A tryptophan sits at one end of this binding site, its broad ring lying against the binder's first helix. It belongs to a Sigma-70 family RNA polymerase sigma factor from Bacteroides, and the design facing it is a 63-residue minibinder that presents two helices to the target. Every structure and binding effect here is a model's prediction, and none is an experimental finding.

The target sequence: MNHLTDKELVSLFNTDKERAFNLFFQRYYIRLCMYAVQITDDFSESEDIVQSFFISFWEKKLYKTITDNLKGYAYLCIRNASLKFIEKREKINSNNILLNEEEYLYICESLEENEREQKEKELEKALAALPEQEKKALYGIVIENKRYKVVANELHISVNTLKTYLARAMKKLRKNEKLLLVSLSLINLS

The starting binder: SISEEMLWPFKYLAFGIKDEEGLSIEEALKRVRKFIKKFTDASEEEVEEAIEEIREFLKEKEQ

Predicted starting complex, target first:
Amino acid sequence: MNHLTDKELVSLFNTDKERAFNLFFQRYYIRLCMYAVQITDDFSESEDIVQSFFISFWEKKLYKTITDNLKGYAYLCIRNASLKFIEKREKINSNNILLNEEEYLYICESLEENEREQKEKELEKALAALPEQEKKALYGIVIENKRYKVVANELHISVNTLKTYLARAMKKLRKNEKLLLVSLSLINLS
Amino acid sequence: SISEEMLWPFKYLAFGIKDEEGLSIEEALKRVRKFIKKFTDASEEEVEEAIEEIREFLKEKEQ
């Protein structure tokens, strides 16, 4: 069951919406939050953005129209919502924030799981450059696929402190967006 | 009142964030209350009725 492809997951929305939604949430919630936070620099607002995305996905019945790249679509939506948030926070007027085919293709290509061993080596290098607590936090979440509570308990910190370390780690990784997307893709490789 | 079709994604949102973030039931409900208000035109009474249904759902999941 936990090994459904994204294509199978989208199809599951047609027969068992509740299970499909729960699996979709379990697979992507933490990843999307970590992706948002490196843009917004605010874990609380990033959680709001991601939670709103999941509700909108259901409300707008997007599971009926998305057929070929759920992951790419989700990351693009979070990217656009996060950019819109910082635009408002910083009172920056910009022209329309639109879904852009070039950005969609860039994200989709960056999330491809080819060359996994090379991508893991690059991630390990970037992790080694982080302060120890940030490294342990990110490693537990990204490489070991553990939940927030589990990692927080292992490090003897609160979940809120863990989120602070994760935000700092993700902020440091964002200077190389390709590596950031690679790190997030590793969560879903099992 | 809030329809059942619209209510259940809030139930599963509450369950998901509670589980992933290690929240108490009341902490999860506080988060979801704002999303019910954001995504529906529910009155304050209807929101609290939905919250009670979600609370019972979360209690059942802990059993």
């Amino acid at each position: 069951m936990n090994h459904l492809t994204d294509k199978e997951l989208v199809s599951l929305f047609n027969t068992d919406k509740e299970r499909a939604f729960n699996l979709f949430f379990q697979r992507y919630y933490i990843r999307l939050c970590m992706y948002a936070v490196q843009i917004t620099d605010d874990f609380s607002e990033s959680e709001d953005i991601v939670q709103s995305f999941f509700i909108s996905f259901w409300e707008k019945k997007l599971y009926k129209t998305i057929t070929d790249n759920l992951k790419g679509y989700a990351y693009l939506c979070i990217r656009n919502a996060s950019l819109k948030f910082i635009e408002k926070r910083e009172k920056i007027n910009s022209n329309n924030i639109l879904l852009n085919e070039e950005e969609y293709l860039y994200i989709c290509e960056s999330l491809e799981e080819n060359e996994r061993e090379q991508k893991e080596k690059e991630l390990e290098k970037a992790l080694a450059a982080l302060p120890e607590q940030e490294k342990k936090a990110l490693y537990g979440i990204v490489i070991e696929n553990k939940r927030y509570k589990v990692v927080a308990n292992e490090l003897h910190i609160s979940v809120n402190t863990l989120k602070t370390y994760l935000a700092r780690a993700m902020k440091k990784l964002r200077k190389n967006e390709k590596l950031l997307l690679v790190s997030l893709s590793l969560i879903n490789l099992s | 009142s809030i329809s059942e079709e619209m209510l259940w994604p809030f139930k599963y949102l509450a369950f998901g964030i509670k589980d992933e973030e290690g929240l108490s039931i009341e902490e999860a409900l506080k988060r979801v209350r704002k999303f019910i208000k954001k995504f529906t035109d529910a009155s304050e009474e209807e929101v609290e009725e939905a919250i009670e249904e979600i609370r019972e759902f979360l209690k059942e999941k802990e059993q």

The first mutant is L13K. In the binder's first helix, L13 nestles against the target's F25, Q51 and I55. After L13K, the predicted affinity is far lower, and the model cannot place the binder with confidence. The likely problem is a charge pushed into a largely greasy patch, where it is hard to make up for the water it leaves behind.

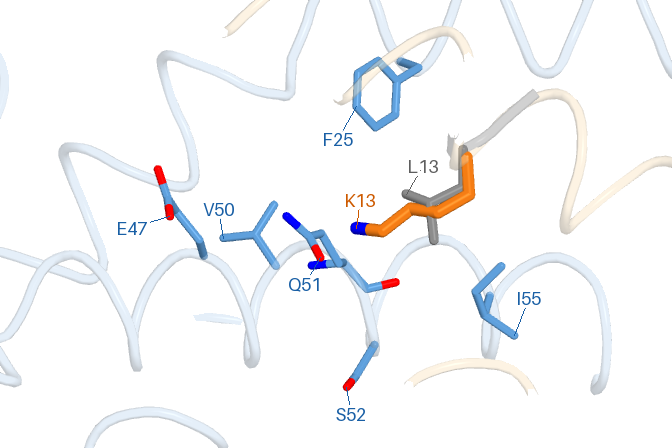
L13K laid onto the earlier design's pose, with the old side chain in gray, the new one in orange and target residues, including F25, Q51 and I55, in blue. In every panel, a dashed line is a polar contact in that particular model; only those that persist from model to model count as bonds in the text.

E20R/F35K edits both helices. In the first, E20 leans on the target's Y29 and I30 and forms a salt bridge with its R147; in the second, F35 covers target residues D48, Q51 and S52. Introduced together, the edits improve the predicted affinity, making this the best design so far. R20 keeps the Y29 and I30 contacts, hydrogen bonds to the target's N145 and pairs backbones with its Y148. K35 gains a salt bridge to D48 and a hydrogen bond to S52. Lysine plausibly suits that polar patch, though either edit could be responsible.

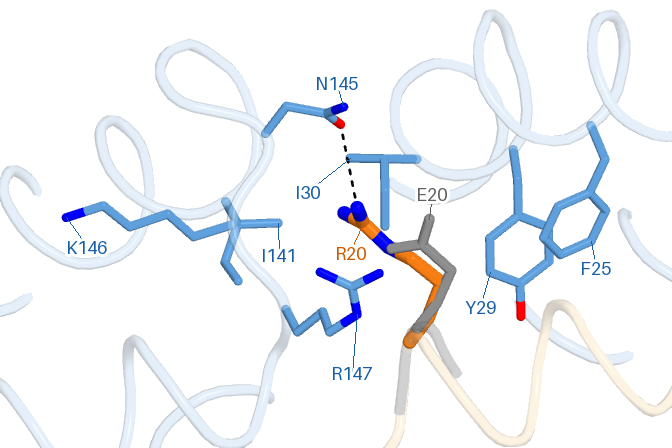
E20R, with the target's Y29, I30, N145 and R147.

Next comes F10L/E21Q/K38R. The binder's F10 rests on the target's I55, and its K38 hydrogen bonds to the target's S52. Binder E21 touches target Y148 and pairs with K163, while sitting near the like-charged E47. This variant is one to drop, predicted to bind much worse. Q21 hydrogen bonds to E47 and R38 adds a salt bridge to the target's D48, but the K163 pairing is gone and L10 only grazes I55. Those losses may outweigh the new polar contacts.

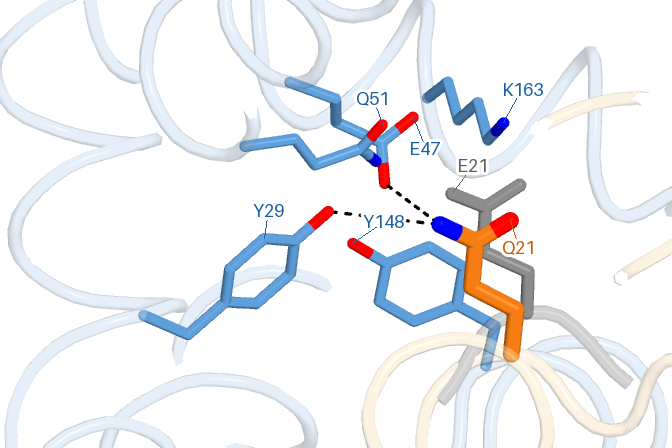
E21Q, with the target's Y29, E47, Y148 and K163.

R20F revisits the binder arginine that lies against the target's Y29 and I30 and bonds to its N145. When R20F is applied, binding is expected to strengthen, and this becomes the best design so far. F20 gives up the N145 bond but keeps the backbone pairing with target Y148, and it spreads across the target's F25, Q26, Y29, I30 and R147. A flat, nonpolar ring probably fills this partly aromatic hollow better than a flexible, charged chain.

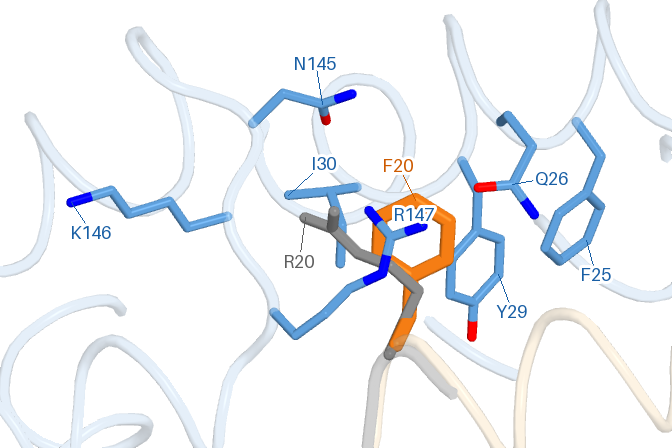
R20F, with the target's F25, Q26, Y29, I30 and R147.

In E5R/L13A, the first edit replaces a glutamate that forms salt bridges with the target's K17 and K61 and a backbone hydrogen bond with its tryptophan, W58. The second replaces the leucine on target F25, Q51 and I55. The computed result is far weaker binding, with no trustworthy arrangement of the complex. Arginine would face positive charges and alanine would leave a gap, so either could be at fault.

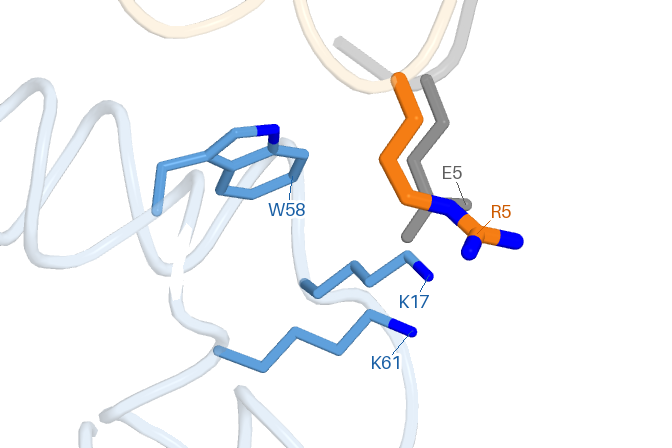
E5R, with the target's K17, W58 and K61.

E5Q/D19N/K38I removes charges along the interface: binder E5 pairs with the target's K17 and K61, D19 pairs with its R147, and K38 hydrogen bonds to its S52. The model suggests that these edits leave the binder holding on much less tightly. Q5 and N19 stay against target W58 and R147 respectively, but without salt bridges, and I38 finds no lasting partner. Lost charge pairing is a reasonable explanation, though the blame cannot be divided.

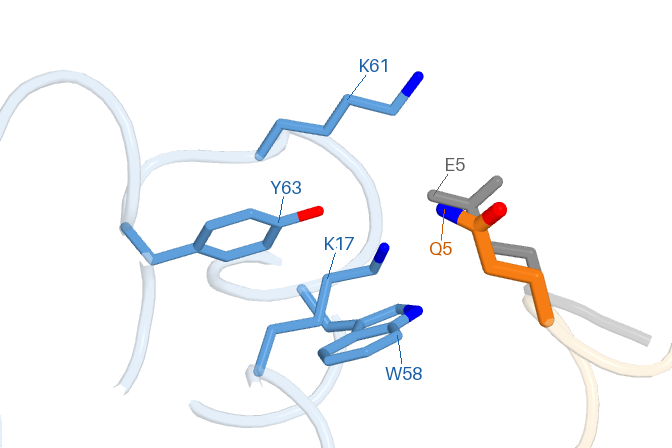
E5Q, with the target's K17, W58 and K61.

P9V changes a proline in the binder's first helix that sits against the target's F21 and W58. After P9V, the predicted affinity is about the same, and the edit is not carried forward. V9 touches the same aromatic rings, suggesting that another compact, nonpolar side chain can do this job.

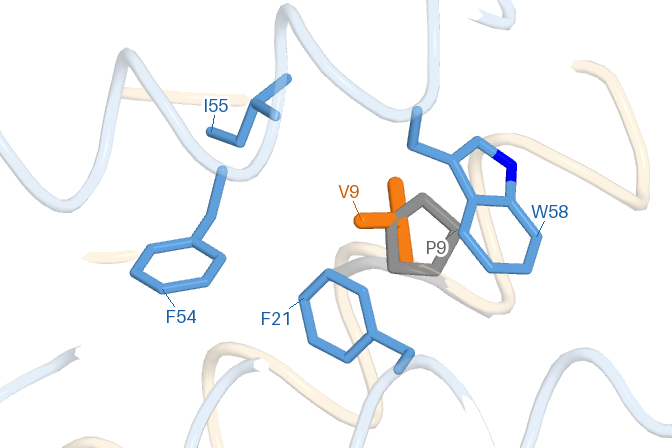
P9V, with the target's F21, F54, I55 and W58.

Y12Q/F20K/K35N ranges across the site. Binder Y12 lies on the target's E18, F21 and N22, F20 fills the hollow by its Y29 and I30, and K35 bonds to its D48 and S52. With these edits, the computed affinity is roughly conserved, so the best design so far stays. Q12 hardly reaches the target, K20 retains Y29 and I30 while hydrogen bonding to target Q26, and N35 touches target I55. The binder's K34 picks up a salt bridge to D48. Gains and losses may be cancelling out.

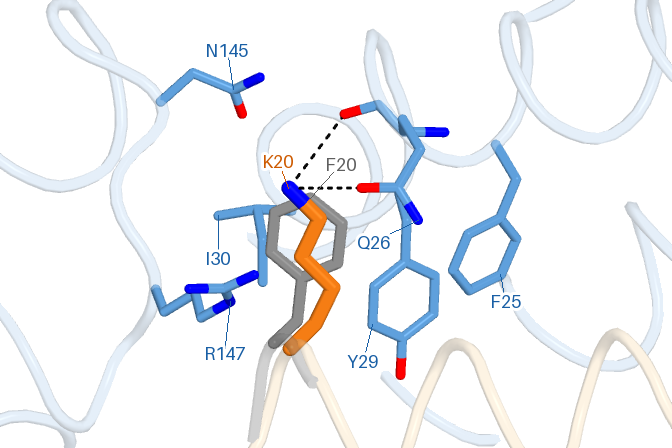
F20K, with the target's F25, Q26, Y29 and I30.

E5I/I17V alters the glutamate paired with the target's K17 and K61, along with the binder's I17, which tucks against target Y29 and Q51. The variant is dropped: it is predicted to bind far worse, and its position on the target is uncertain. Isoleucine cannot form salt bridges and valine is a carbon shorter than the residue it replaces, but their effects cannot be separated here.

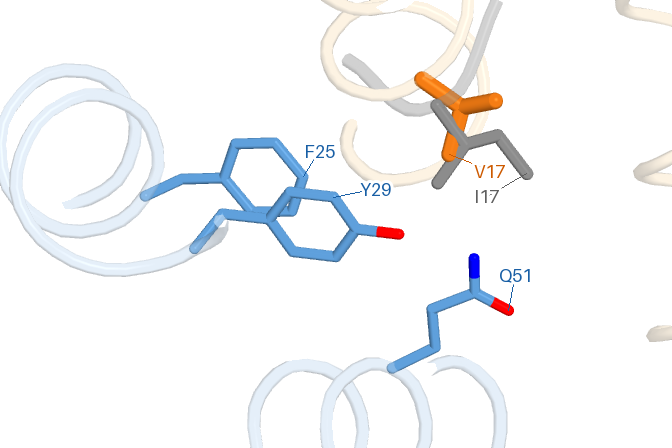
I17V, with the target's F25, Y29 and Q51.

L13F/D19W puts aromatic rings in place of the leucine on the target's F25, Q51 and I55 and the aspartate paired with its R147. With both applied, modelled binding weakens sharply. F13 touches the same residues as leucine, and W19 lies against R147 with no salt bridge, while the binder's F20 loses touch with that arginine. Crowding, the missing charge or both may be responsible.

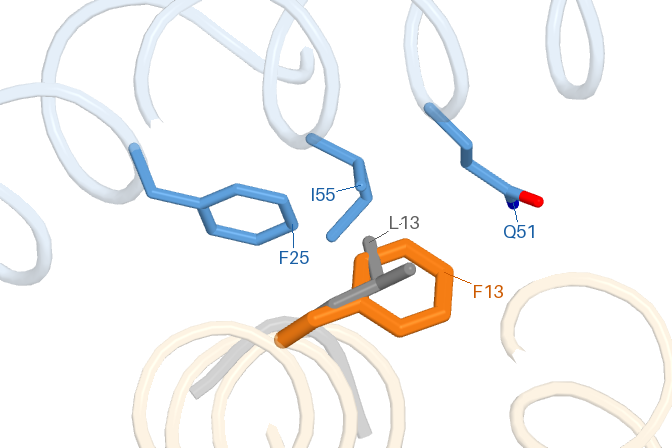
L13F, with the target's F25, Q51 and I55.

D19I changes only the aspartate, which both touches the target's R147 and pairs with its charge. The calculation gives weaker binding. I19 still rests against R147, but the salt bridge is gone, which suggests that simple contact is no substitute for the negative charge.

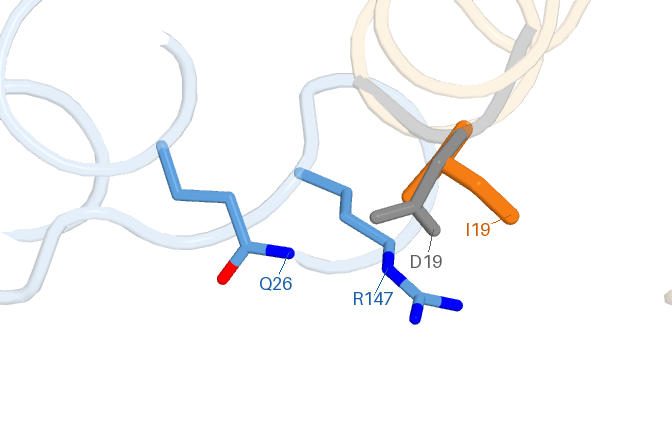
D19I, with the target's Q26 and R147.

W8N/P9Y/E21Q stays within the first helix. Binder W8 hydrogen bonds to the target's E18 and leans on its W58, and P9 meets its F21 and W58. Binder E21 now hydrogen bonds to target Y29 and touches Y148. In all likelihood, these edits leave the binder attached much less tightly. N8 makes only glancing contact, and Q21 bonds to target E47 instead of Y29. Y9 reaches the target's F54 and I55, while the binder's F10 and L13 both lose I55. The tyrosine may be displacing useful neighbors, though the other edits could matter as much.

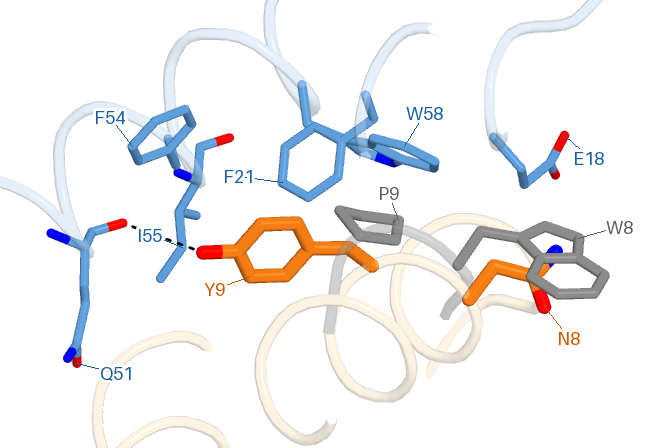
P9Y and W8N, with the target's E18, F21, F54, I55 and W58.

F10W enlarges the binder ring that rests on the target's I55. After F10W, the predicted affinity is far lower. W10 still touches I55, so its own contacts do not explain the drop. Farther along, the binder's I17 and E21 both lose target Y29, hinting that the larger ring shifts how the helix sits.

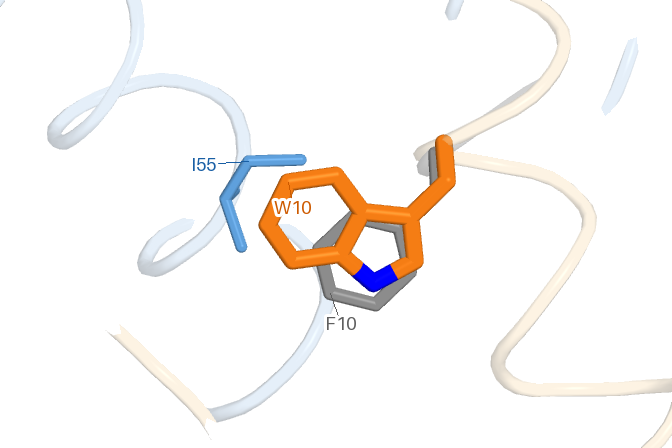
F10W, with the target's I55.

I17P/G22S changes the isoleucine against the target's Y29 and Q51, and the loop glycine whose backbone hydrogen bonds to its K149. Introduced into the binder, the pair severely compromises the predicted affinity, and no reliable complex emerges. Proline in mid-helix breaks backbone hydrogen bonding, and serine may resist a turn that glycine makes easily. Either could distort the binder.

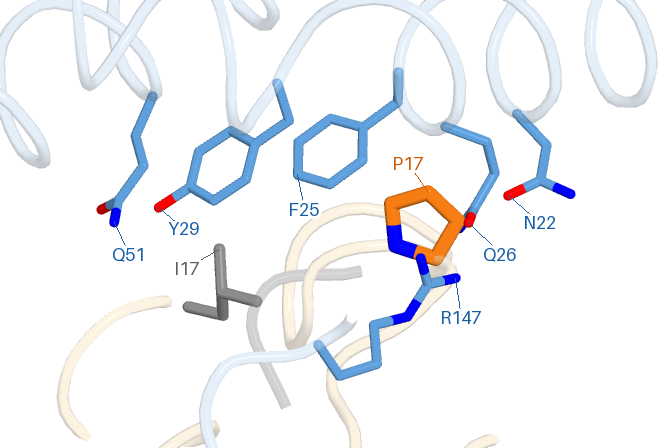
I17P laid onto the earlier design's pose, with the target's F25, Y29 and Q51.

Y12Q/K35H/K38M replaces the tyrosine on the target's E18, F21 and N22, the lysine bonded to its D48 and S52, and the other lysine bonded to S52. This variant is a keeper, predicted to bind better, and becomes the best design so far. H35 hydrogen bonds to target Q51 and lies against Q51 and S52, while Q12 and M38 merely brush the surface. Binder K34 takes over the pairing with D48, and binder E5 loses its salt bridges. Histidine's mix of ring and polar atoms may suit this spot, but no mutant tests it alone.

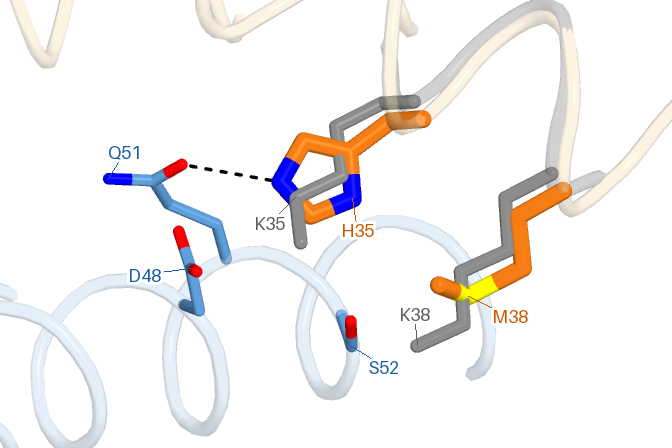
K35H and K38M, with the target's D48, Q51 and S52.

E21T acts on the binder glutamate that hydrogen bonds to the target's Y29 and touches its Y148 and like-charged E47. When it is applied, binding is expected to weaken. T21 keeps only Y148, the binder's I17 slips off Y29, and its G22 loses the backbone bond to target K149. Glutamate's reach and bonding seem to be worth the nearby repulsion.

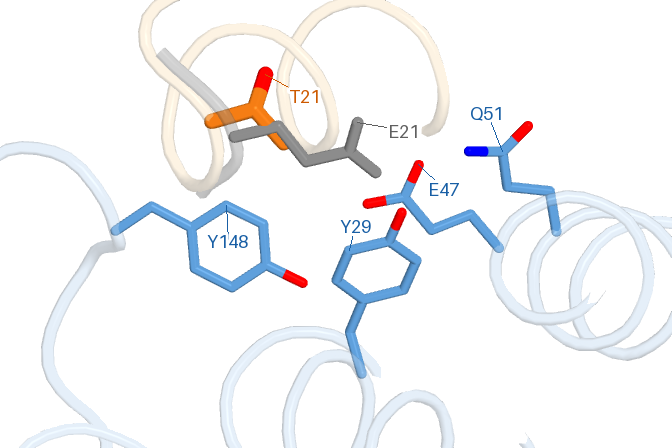
E21T, with the target's Y29, E47 and Y148.

D19S puts a small polar residue in place of the aspartate paired with the target's R147. Computed binding is weaker. S19 does hydrogen bond to R147, but that apparently falls short of a salt bridge. Like D19I, this points to the charge itself.

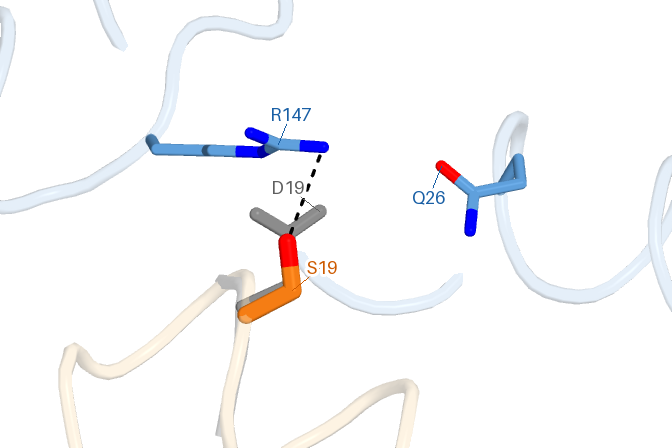
D19S, with the target's Q26 and R147.

W8F/P9L/Q12L reworks the early turns of the first helix. Binder W8 sits against the target's E18, F21 and W58, P9 touches W58, and Q12 skims F21 and N22. Probably, these edits leave the binder holding the target far less tightly, and the model cannot settle on where it sits. A smaller ring at position 8 and a bulkier residue at 9 may spoil the fit around W58, but there are no dependable contacts to check.

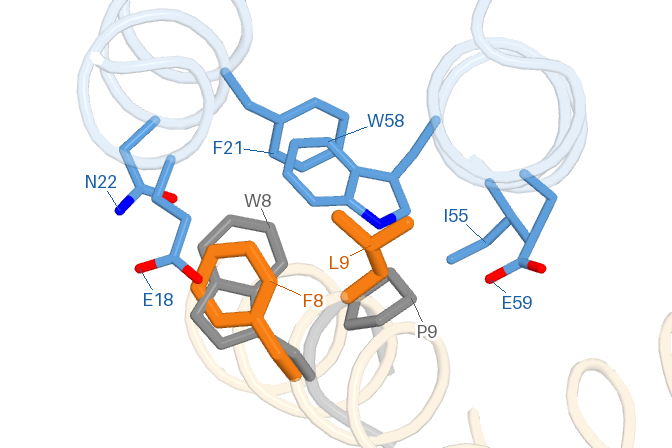
P9L and W8F laid onto the earlier design's pose, with the target's E18, F21 and W58.

The best design overall carries Y12Q/E20F/F35H/K38M relative to the start. It is predicted to bind far better than the starting binder, with a confidently modelled interface.

Its sequence: SISEEMLWPFKQLAFGIKDFEGLSIEEALKRVRKHIKMFTDASEEEVEEAIEEIREFLKEKEQ

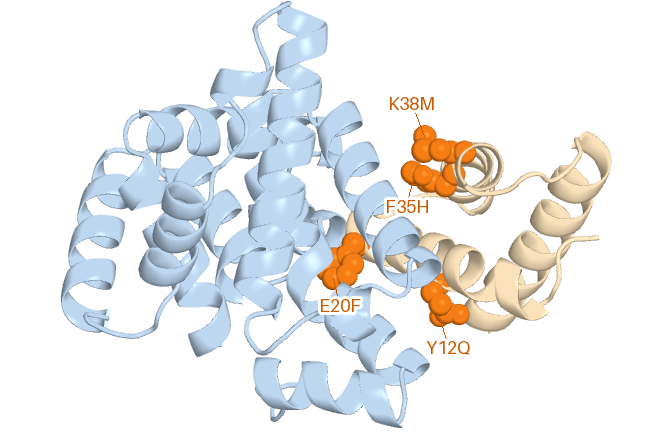
The final complex, with the target in pale blue, the binder in pale orange and the side chains that differ from the start as orange spheres.

The predictions favor a closely fitted nonpolar stripe along the binder's first helix. W8 and a compact residue at 9, proline or valine, meet the target's W58 and F21. Binder F10 and L13 cover target I55, with L13 also reaching F25, and I17 meets target Y29. At position 20, phenylalanine beats arginine in the hollow around the target's Y29 and I30, although lysine is tolerated alongside other edits.

Around that stripe, the predictions favor an aspartate at 19 for the target's R147 and a glutamate at 21 for its Y29, with G22 bonding through the backbone to its K149. On the second helix, the best design offers R31 and K34 to the target's acidic E47 and D48, a polar ring at 35 to its Q51 and S52, and F39 to its I55. Binder positions 12 and 38 appear to need little contact.

The clearest things to avoid, by these predictions, are lysine at 13, tryptophan at 10, losing the charge at 19 and shortening 21 to threonine. Replacing W8 or I17 also fares badly, though only ever in combination with other edits.